# Nanobody designs against CutA

The target is the divalent cation tolerance protein CutA from Sphingobacteriaceae.

Target sequence: MVNVIIYLKKEFKAEELVSFLLSEKLIATASIDENNISYQIHNDRLHKEVYSVITAKTKAVLLNNIIKVVEEKVGADVLINSTPIVGSNKIFDELVKDNTKKN

Starting nanobody, numbered sequentially: QVQLVESGGGLVQAGGSLRLACIASGRTFILAITAWFRQAPGKEREFVAAIFRFSTGIYYGESVKGRFTISRDNAKNTVYLQMNRLKPEDTAVYFCAAMLRATKGYYRTESYDFWGQGTQVTVSS

Predicted structure:
């Protein structure tokens, strides 16, 4: 199982994207962290970007499908990564299995 | 897998108003852009307005800017076109269209995957 992390700039509607992913059974659950401030150096200057950050729980096998459909809906320049869920309890495993597409 | 049905067309005097509705059915969650196009007799289909589902994007054709307003009601799976200060030049068949991907090509007819049958709008002078 994986966390899928999606970084959306302010012009995007994170709740609409979460609703789409839930309805397609691509993710079991998600949280949205609004006003997440990200920093990087760009051209020797501190660059600041504000995101709505979606963290979704799903099966690892669905990751490539999620990337494809998210890029289709919001554009290919969206930042997406994932992290492994190395362990979980039974109720969490059931939540993911019961609410996601079968292979 | 998506059907689009337009309503609200009719005959109206110049200076008047109409509100068109585009009702979507089927797998409507997959639609990224919904738009209105129009076709006057002897002319090509012309872009009128587009609304993005997954962003704040709203765009208008130059000839309708400031007179027409596009909006969306997700609970009803409906996209509206409010047309104010109508002119005889607005006389056309109005088509609802929708597409699966967000793209800069929202003004091109060839980008759209689903089309309604159209509704006639006639503006008398």
């Amino acid at each position: 199982m994986v966390n899928v992390i999606i970084y959306l700039k302010k012009e995007f509607k994170a709740e609409e994207l979460v609703s789409f992913l839930l309805s397609e059974k691509l993710i079991a659950t998600a949280s949205i962290d609004e006003n997440n401030i990200s920093y990087q150096i760009h051209n020797d200057r501190l660059h600041k970007e504000v995101y709505s950050v979606i963290t979704a729980k799903t099966k690892a096998v669905l990751l490539n499908n999620i990337i494809k459909v998210v890029e289709e809906k919001v554009g290919a320049d969206v930042l997406i990564n994932s992290t492994p869920i190395v362990g979980s309890n039974k109720i969490f495993d059931e939540l993911v299995k019961d609410n996601t597409k079968k292979n | 897998q998506v059907q689009l049905v337009e309503s609200g067309g009719g005959l109206v005097q110049a200076g008047g108003s109409l509100r068109l509705a585009c009702i979507a059915s089927g797998r409507t969650f997959i639609l990224a852009i919904t738009a209105w196009f129009r076709q006057a007799p002897g002319k090509e289909r012309e872009f009128v307005a587009a609304i993005f589902r997954f962003s704040t994007g709203i765009y208008y054709g130059e000839s309708v800017k400031g007179r027409f307003t596009i909006s969306r009601d997700n609970a009803k799976n409906t996209v509206y076109l409010q047309m104010n200060r109508l002119k005889p030049e607005d006389t056309a068949v109005y088509f609802c269209a929708a597409m699966l991907r967000a793209t800069k090509g929202y003004y091109r007819t060839e980008s759209y995957d689903f089309w309604g049958q159209g509704t006639q709008v006639t503006v008398s002078s």

All structures and outcomes here are computed predictions about the binding interface, not measurements.

## Design 1: R53→K

Should I expect R53→K to boost binding?

Prediction: No, expect a steep decline. In the binder's CDR2, R53 forms a salt bridge with target E16. Lysine keeps the charge, yet the complex cannot be modelled reliably, suggesting that arginine's reach or broad guanidinium group matters.

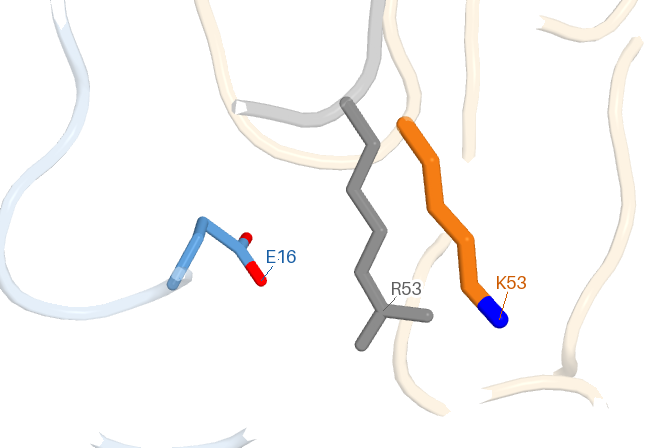
R53→K overlaid on the parent pose near target E16, with the old side chain gray, the new one orange and target residues blue. Dashes in these pictures mark polar contacts in a single prediction; a bond that most other predictions lack is treated as absent in the text.

## Design 2: F52→D

What is F52→D likely to do to binding?

Prediction: Likely diminish it greatly. Binder F52, in CDR2, only grazes target K13, and aspartate leaves no dependable pose. So slight a contact does not explain the loss; the ring may support the loop itself.

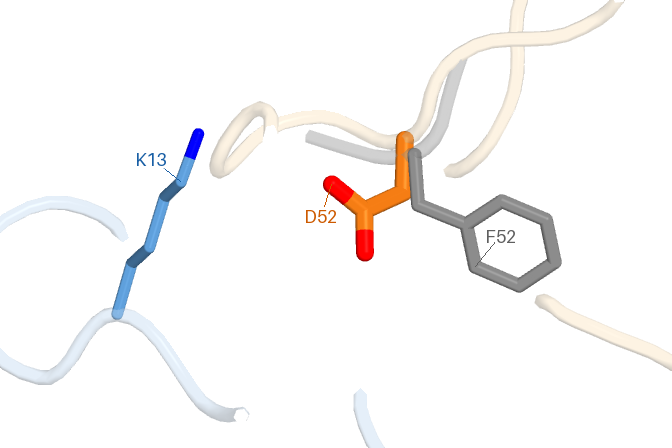
F52→D overlaid on the parent pose near target K13.

## Design 3: S111→T

Consider S111→T. Does it raise, lower or preserve binding?

Prediction: Roughly preserves it. Neither serine nor threonine at this CDR3 position makes lasting contact with the target, so the added methyl group probably has little to affect. The starting design remains the parent sequence.

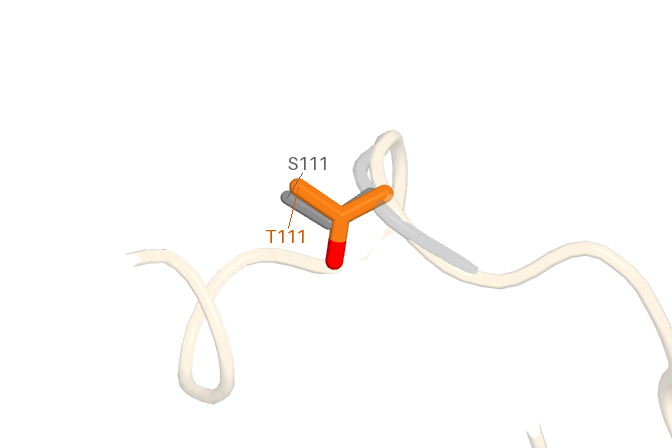
S111→T, with no target residue near enough to draw.

## Design 4: T28→A/A102→S

If the T28→A/A102→S variant were made, would it lose grip on the target?

Prediction: No, its grip would tighten. Binder position 28, in CDR1, has no consistent target contact before or after. In CDR3, S102 keeps alanine's backbone-to-backbone hydrogen bond with target E72 and adds a bond to the backbone of target K73. Because the replacements arrive together, neither can be credited alone. Both enter the parent sequence.

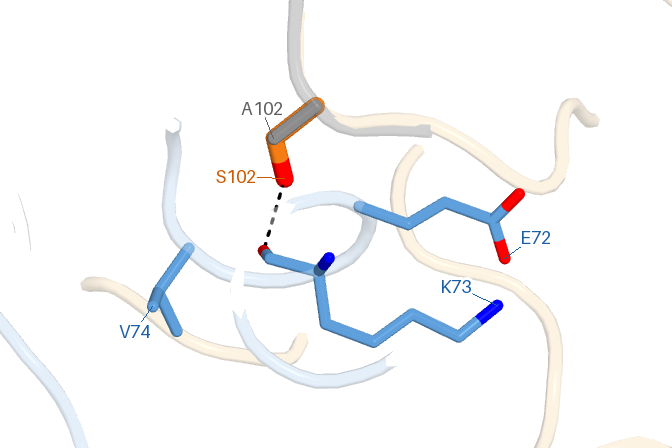
A102→S beside target E72, K73 and V74.

## Design 5: A32→E

If A32→E were the only difference from the parent sequence, would binding remain the same?

Prediction: No, it would decrease sharply. Binder A32, in CDR1, lightly brushes target K73. Glutamate could in principle pair with that lysine, but no convincing pose emerges. There may be too little room for it.

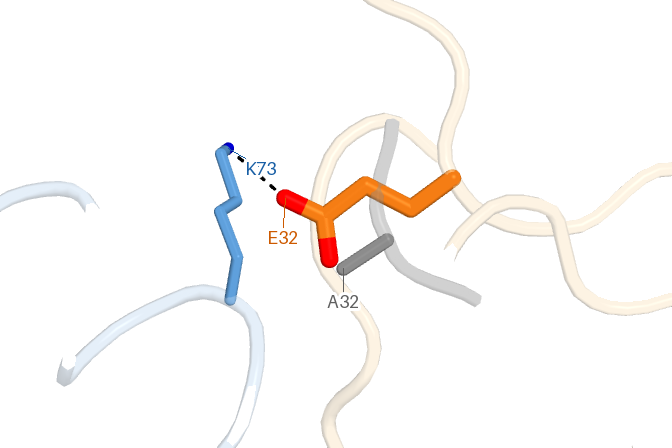
A32→E beside target K73.

## Design 6: L100→T

Give me a call on L100→T: keep, cut or indifferent?

Prediction: Indifferent; binding is about flat. Both residues at this CDR3 position hydrogen-bond to target K73 through their own backbone, which probably explains the tolerance. Binder R53 also gains packing against target E16, without evident benefit. The parent sequence keeps L100.

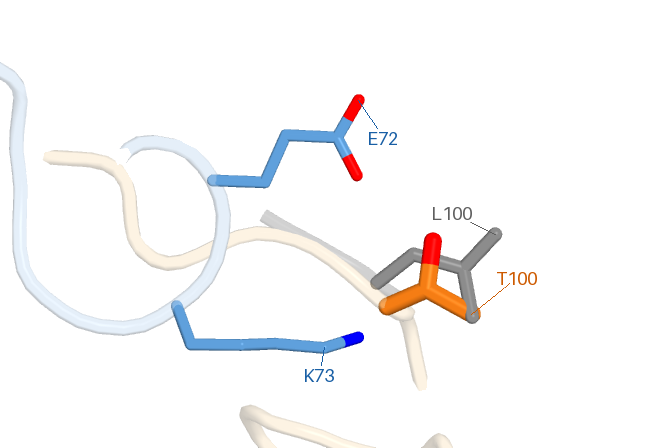
L100→T beside target E72 and K73.

## Design 7: R101→S/S102→P

Should I expect R101→S/S102→P to boost binding?

Prediction: No, expect a large decline. Binder R101 rests against target E72, which serine hardly reaches. P102 packs against target K73 but loses serine's hydrogen bonds to E72 and K73; proline has neither a backbone NH nor a hydroxyl to donate one. Either replacement could be responsible, and new packing of binder R53 against target E16 does not compensate.

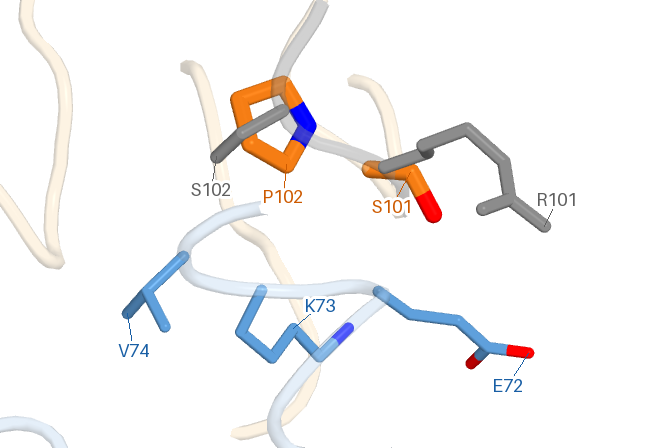
R101→S/S102→P beside target E72, K73 and V74.

## Design 8: I30→T

What is I30→T likely to do to binding?

Prediction: Likely enhance it. Like isoleucine, threonine at this CDR1 position packs against target F20 and hydrogen-bonds to target K73 through its own backbone. The gains lie elsewhere: binder R53 packs against target E16, and the binder's framework residue R72 forms a salt bridge with it. The smaller, still branched side chain may let the binder settle better, though the local contacts reveal no cause. T30 joins the parent sequence.

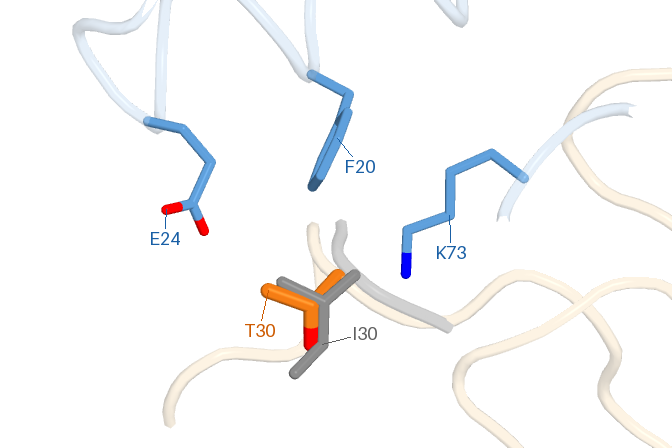
I30→T beside target F20, E24 and K73.

## Design 9: F54→S

Consider F54→S. Does it raise, lower or preserve binding?

Prediction: Lowers it drastically. Binder F54, in CDR2, nestles against target E16, L17, F20 and K73, while its backbone hydrogen-bonds to that of target K13. With serine, the binder's placement becomes uncertain. The ring probably anchors the loop by covering nonpolar surface, including the carbon stems of the charged residues, which serine is too small to do.

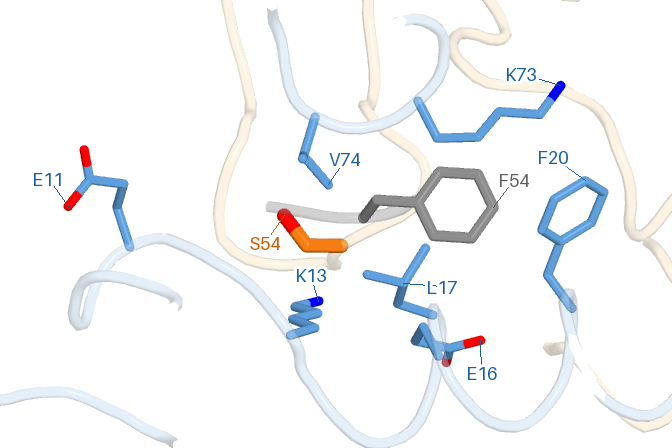
F54→S overlaid on the parent pose among target K13, E16, L17, F20 and K73.

## Design 10: F54→L/T56→S

If the F54→L/T56→S variant were made, would it lose grip on the target?

Prediction: Yes, its grip would loosen greatly. No reliable pose remains to show whether leucine takes over the packing of binder F54, or serine keeps the backbone hydrogen bond between binder T56 and target E11. Leucine is hydrophobic but may be a poor substitute for a flat ring; the paired replacement leaves that unsettled.

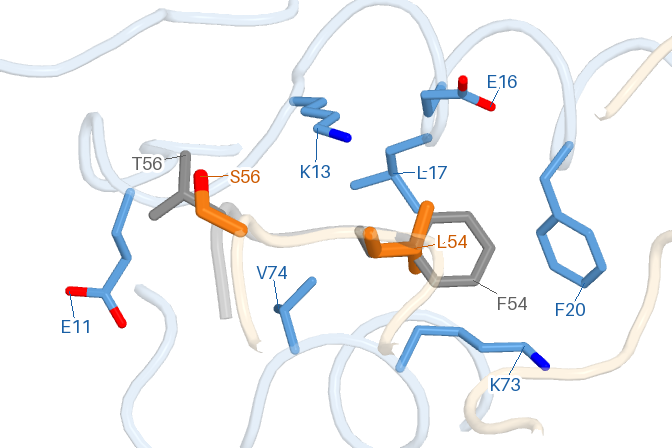
F54→L/T56→S near target E11, K13, E16, L17, F20 and K73.

## Design 11: R53→G

If R53→G were the only difference from the parent sequence, would binding remain the same?

Prediction: No, it would fall steeply. Glycine gives up arginine's packing and salt bridge with target E16, and only skims target K13 and E16. Binder R72 also loses its bridge to E16, and binder S102 its bond to the target K73 backbone. Together with the lysine design, this suggests a need for arginine's shape as well as its charge.

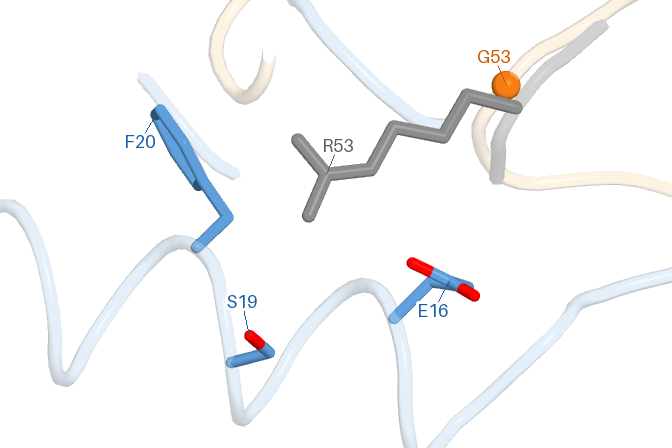
R53→G near target E16, S19 and F20.

## Design 12: A32→V

Give me a call on A32→V: keep, cut or indifferent?

Prediction: Cut; binding worsens. Valine packs against target K73, which alanine only brushes, and binder S102 gains packing against target V74. However, S102 loses its bond to the K73 backbone, and binder R72 moves out of range of both its salt-bridge partner, target E16, and the like-charged target K13. As with glutamate, added bulk here seems to disturb the fit.

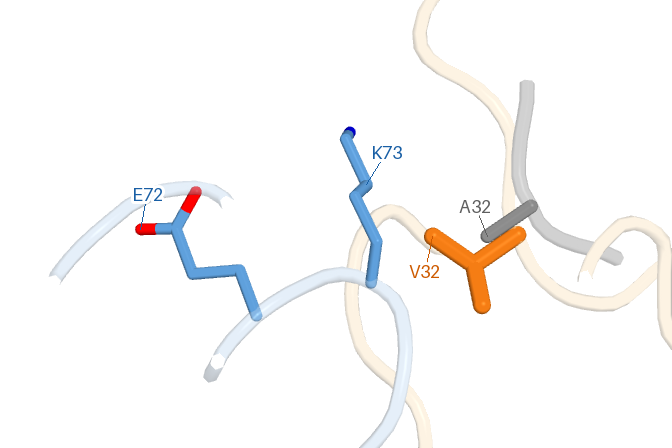
A32→V beside target E72 and K73.

## Design 13: S55→N

Should I expect S55→N to boost binding?

Prediction: No, expect a decline. Serine and asparagine at this CDR2 position both lie against target F12, so the contacts do not explain the drop. The larger amide may suit the spot beside the ring less well.

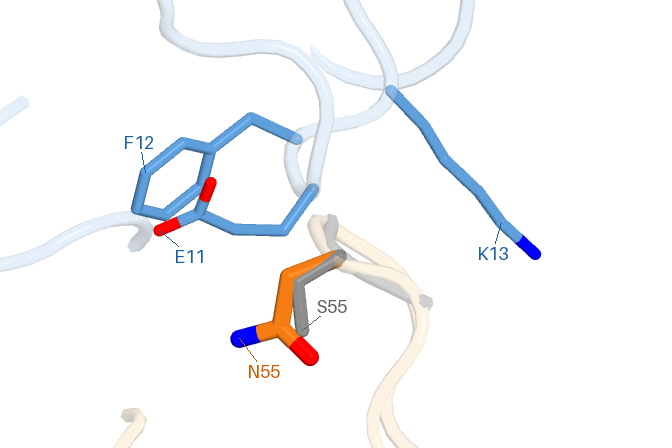
S55→N beside target E11, F12 and K13.

## Design 14: S102→A

What is S102→A likely to do to binding?

Prediction: Likely little or nothing. Alanine keeps the backbone hydrogen bond with target E72 but drops the bond to the target K73 backbone. At target E16, binder R53 loses its packing and binder R72 its salt bridge. Serine's extra bond therefore looks dispensable here, which cautions against crediting it for the gain in design 4. The parent sequence keeps S102.

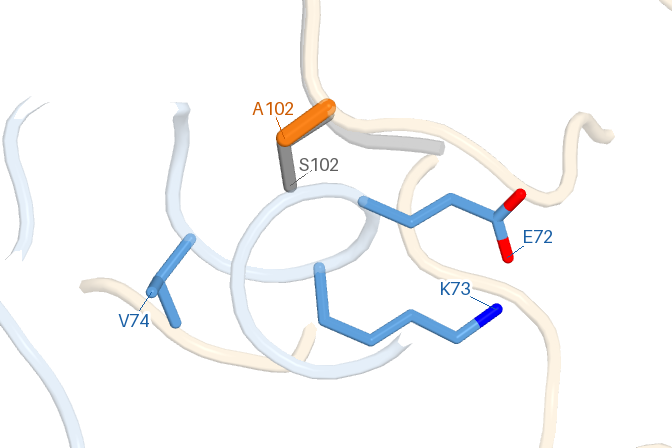
S102→A beside target E72, K73 and V74.

## Design 15: R27→Y/F54→G

Consider R27→Y/F54→G. Does it raise, lower or preserve binding?

Prediction: Lowers it severely. Tyrosine lacks the charge behind the salt bridge from binder R27, in CDR1, to target E24. Glycine removes the F54 ring that lies against target E16, L17, F20 and K73. The model finds no trustworthy pose. Since F54→S alone is so damaging, losing the ring could suffice, and the effect of R27→Y remains unknown.

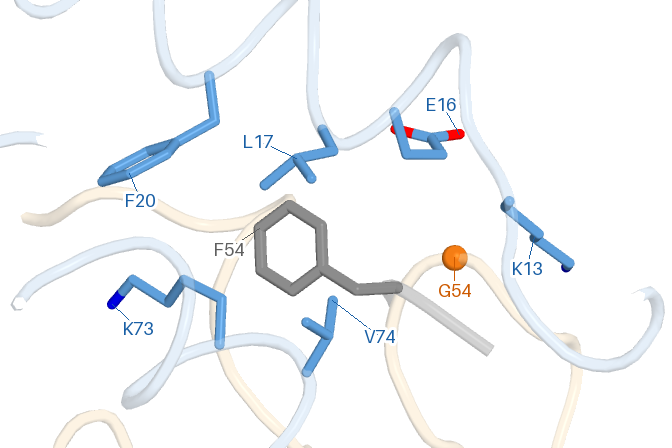
F54→G overlaid on the parent pose among target K13, E16, L17, F20 and K73.

## Design 16: F29→H

If the F29→H variant were made, would it lose grip on the target?

Prediction: No, its grip would tighten. Binder F29, in CDR1, packs against target F20, S23 and E24. Histidine gives up S23, keeps the other two and adds a hydrogen bond to E24. A polar ring plausibly suits this meeting of aromatic and acidic surfaces. The gain comes even though binder R72 loses its salt bridge with target E16. H29 is carried forward.

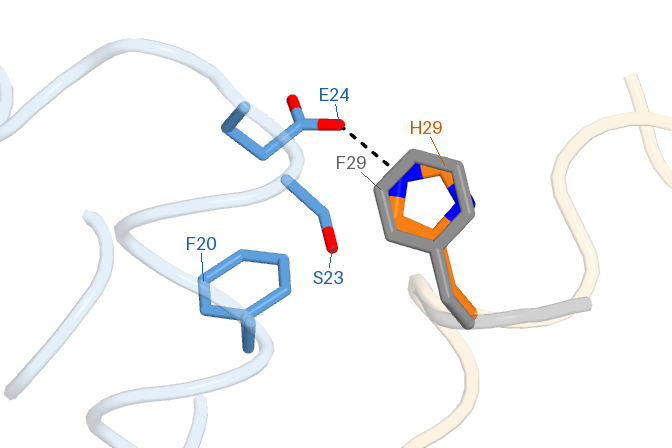
F29→H beside target F20, S23 and E24.

## What this target wants from a binder

The best design carries T28→A/F29→H/I30→T/A102→S. Its interface is modelled with confidence, and its predicted binding is far better than that of the starting nanobody.

Final sequence: QVQLVESGGGLVQAGGSLRLACIASGRAHTLAITAWFRQAPGKEREFVAAIFRFSTGIYYGESVKGRFTISRDNAKNTVYLQMNRLKPEDTAVYFCAAMLRSTKGYYRTESYDFWGQGTQVTVSS

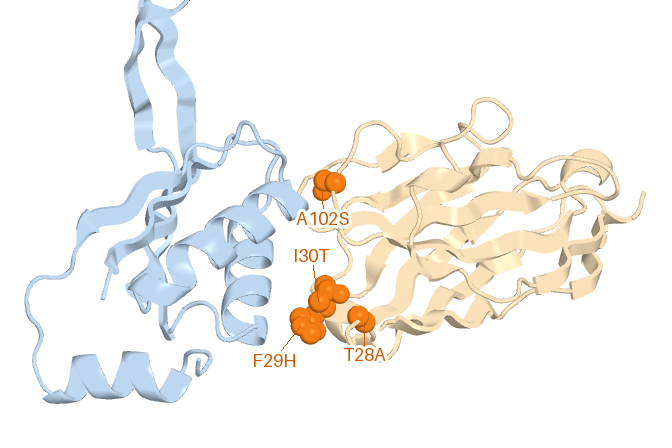
The final complex, with the target pale blue, the binder pale orange and side chains that differ from the start as orange spheres.

In CDR2, the predictions favor arginine at binder position 53, paired with target E16, and phenylalanine at 54, against target E16, L17, F20 and K73. They also favor keeping F52 and the small S55. Binder T56 hydrogen-bonds to target E11 and framework N74 to target E16, though neither is tested alone.

In CDR1, they favor a polar ring at 29 that can lie against target F20 and bond to target E24, threonine over isoleucine at 30, and a small alanine at 32. Binder R27 keeps its salt bridge with target E24, though its contribution is not isolated.

CDR3 holds target E72 and K73 largely through backbone hydrogen bonds, with binder R101 packed against E72. Leucine or threonine serves at 100, and alanine or serine at 102.

The predictions argue against lysine or glycine at binder position 53, loss of the ring at 52 or 54, added bulk at 32, asparagine at 55, and the combination R101→S/S102→P.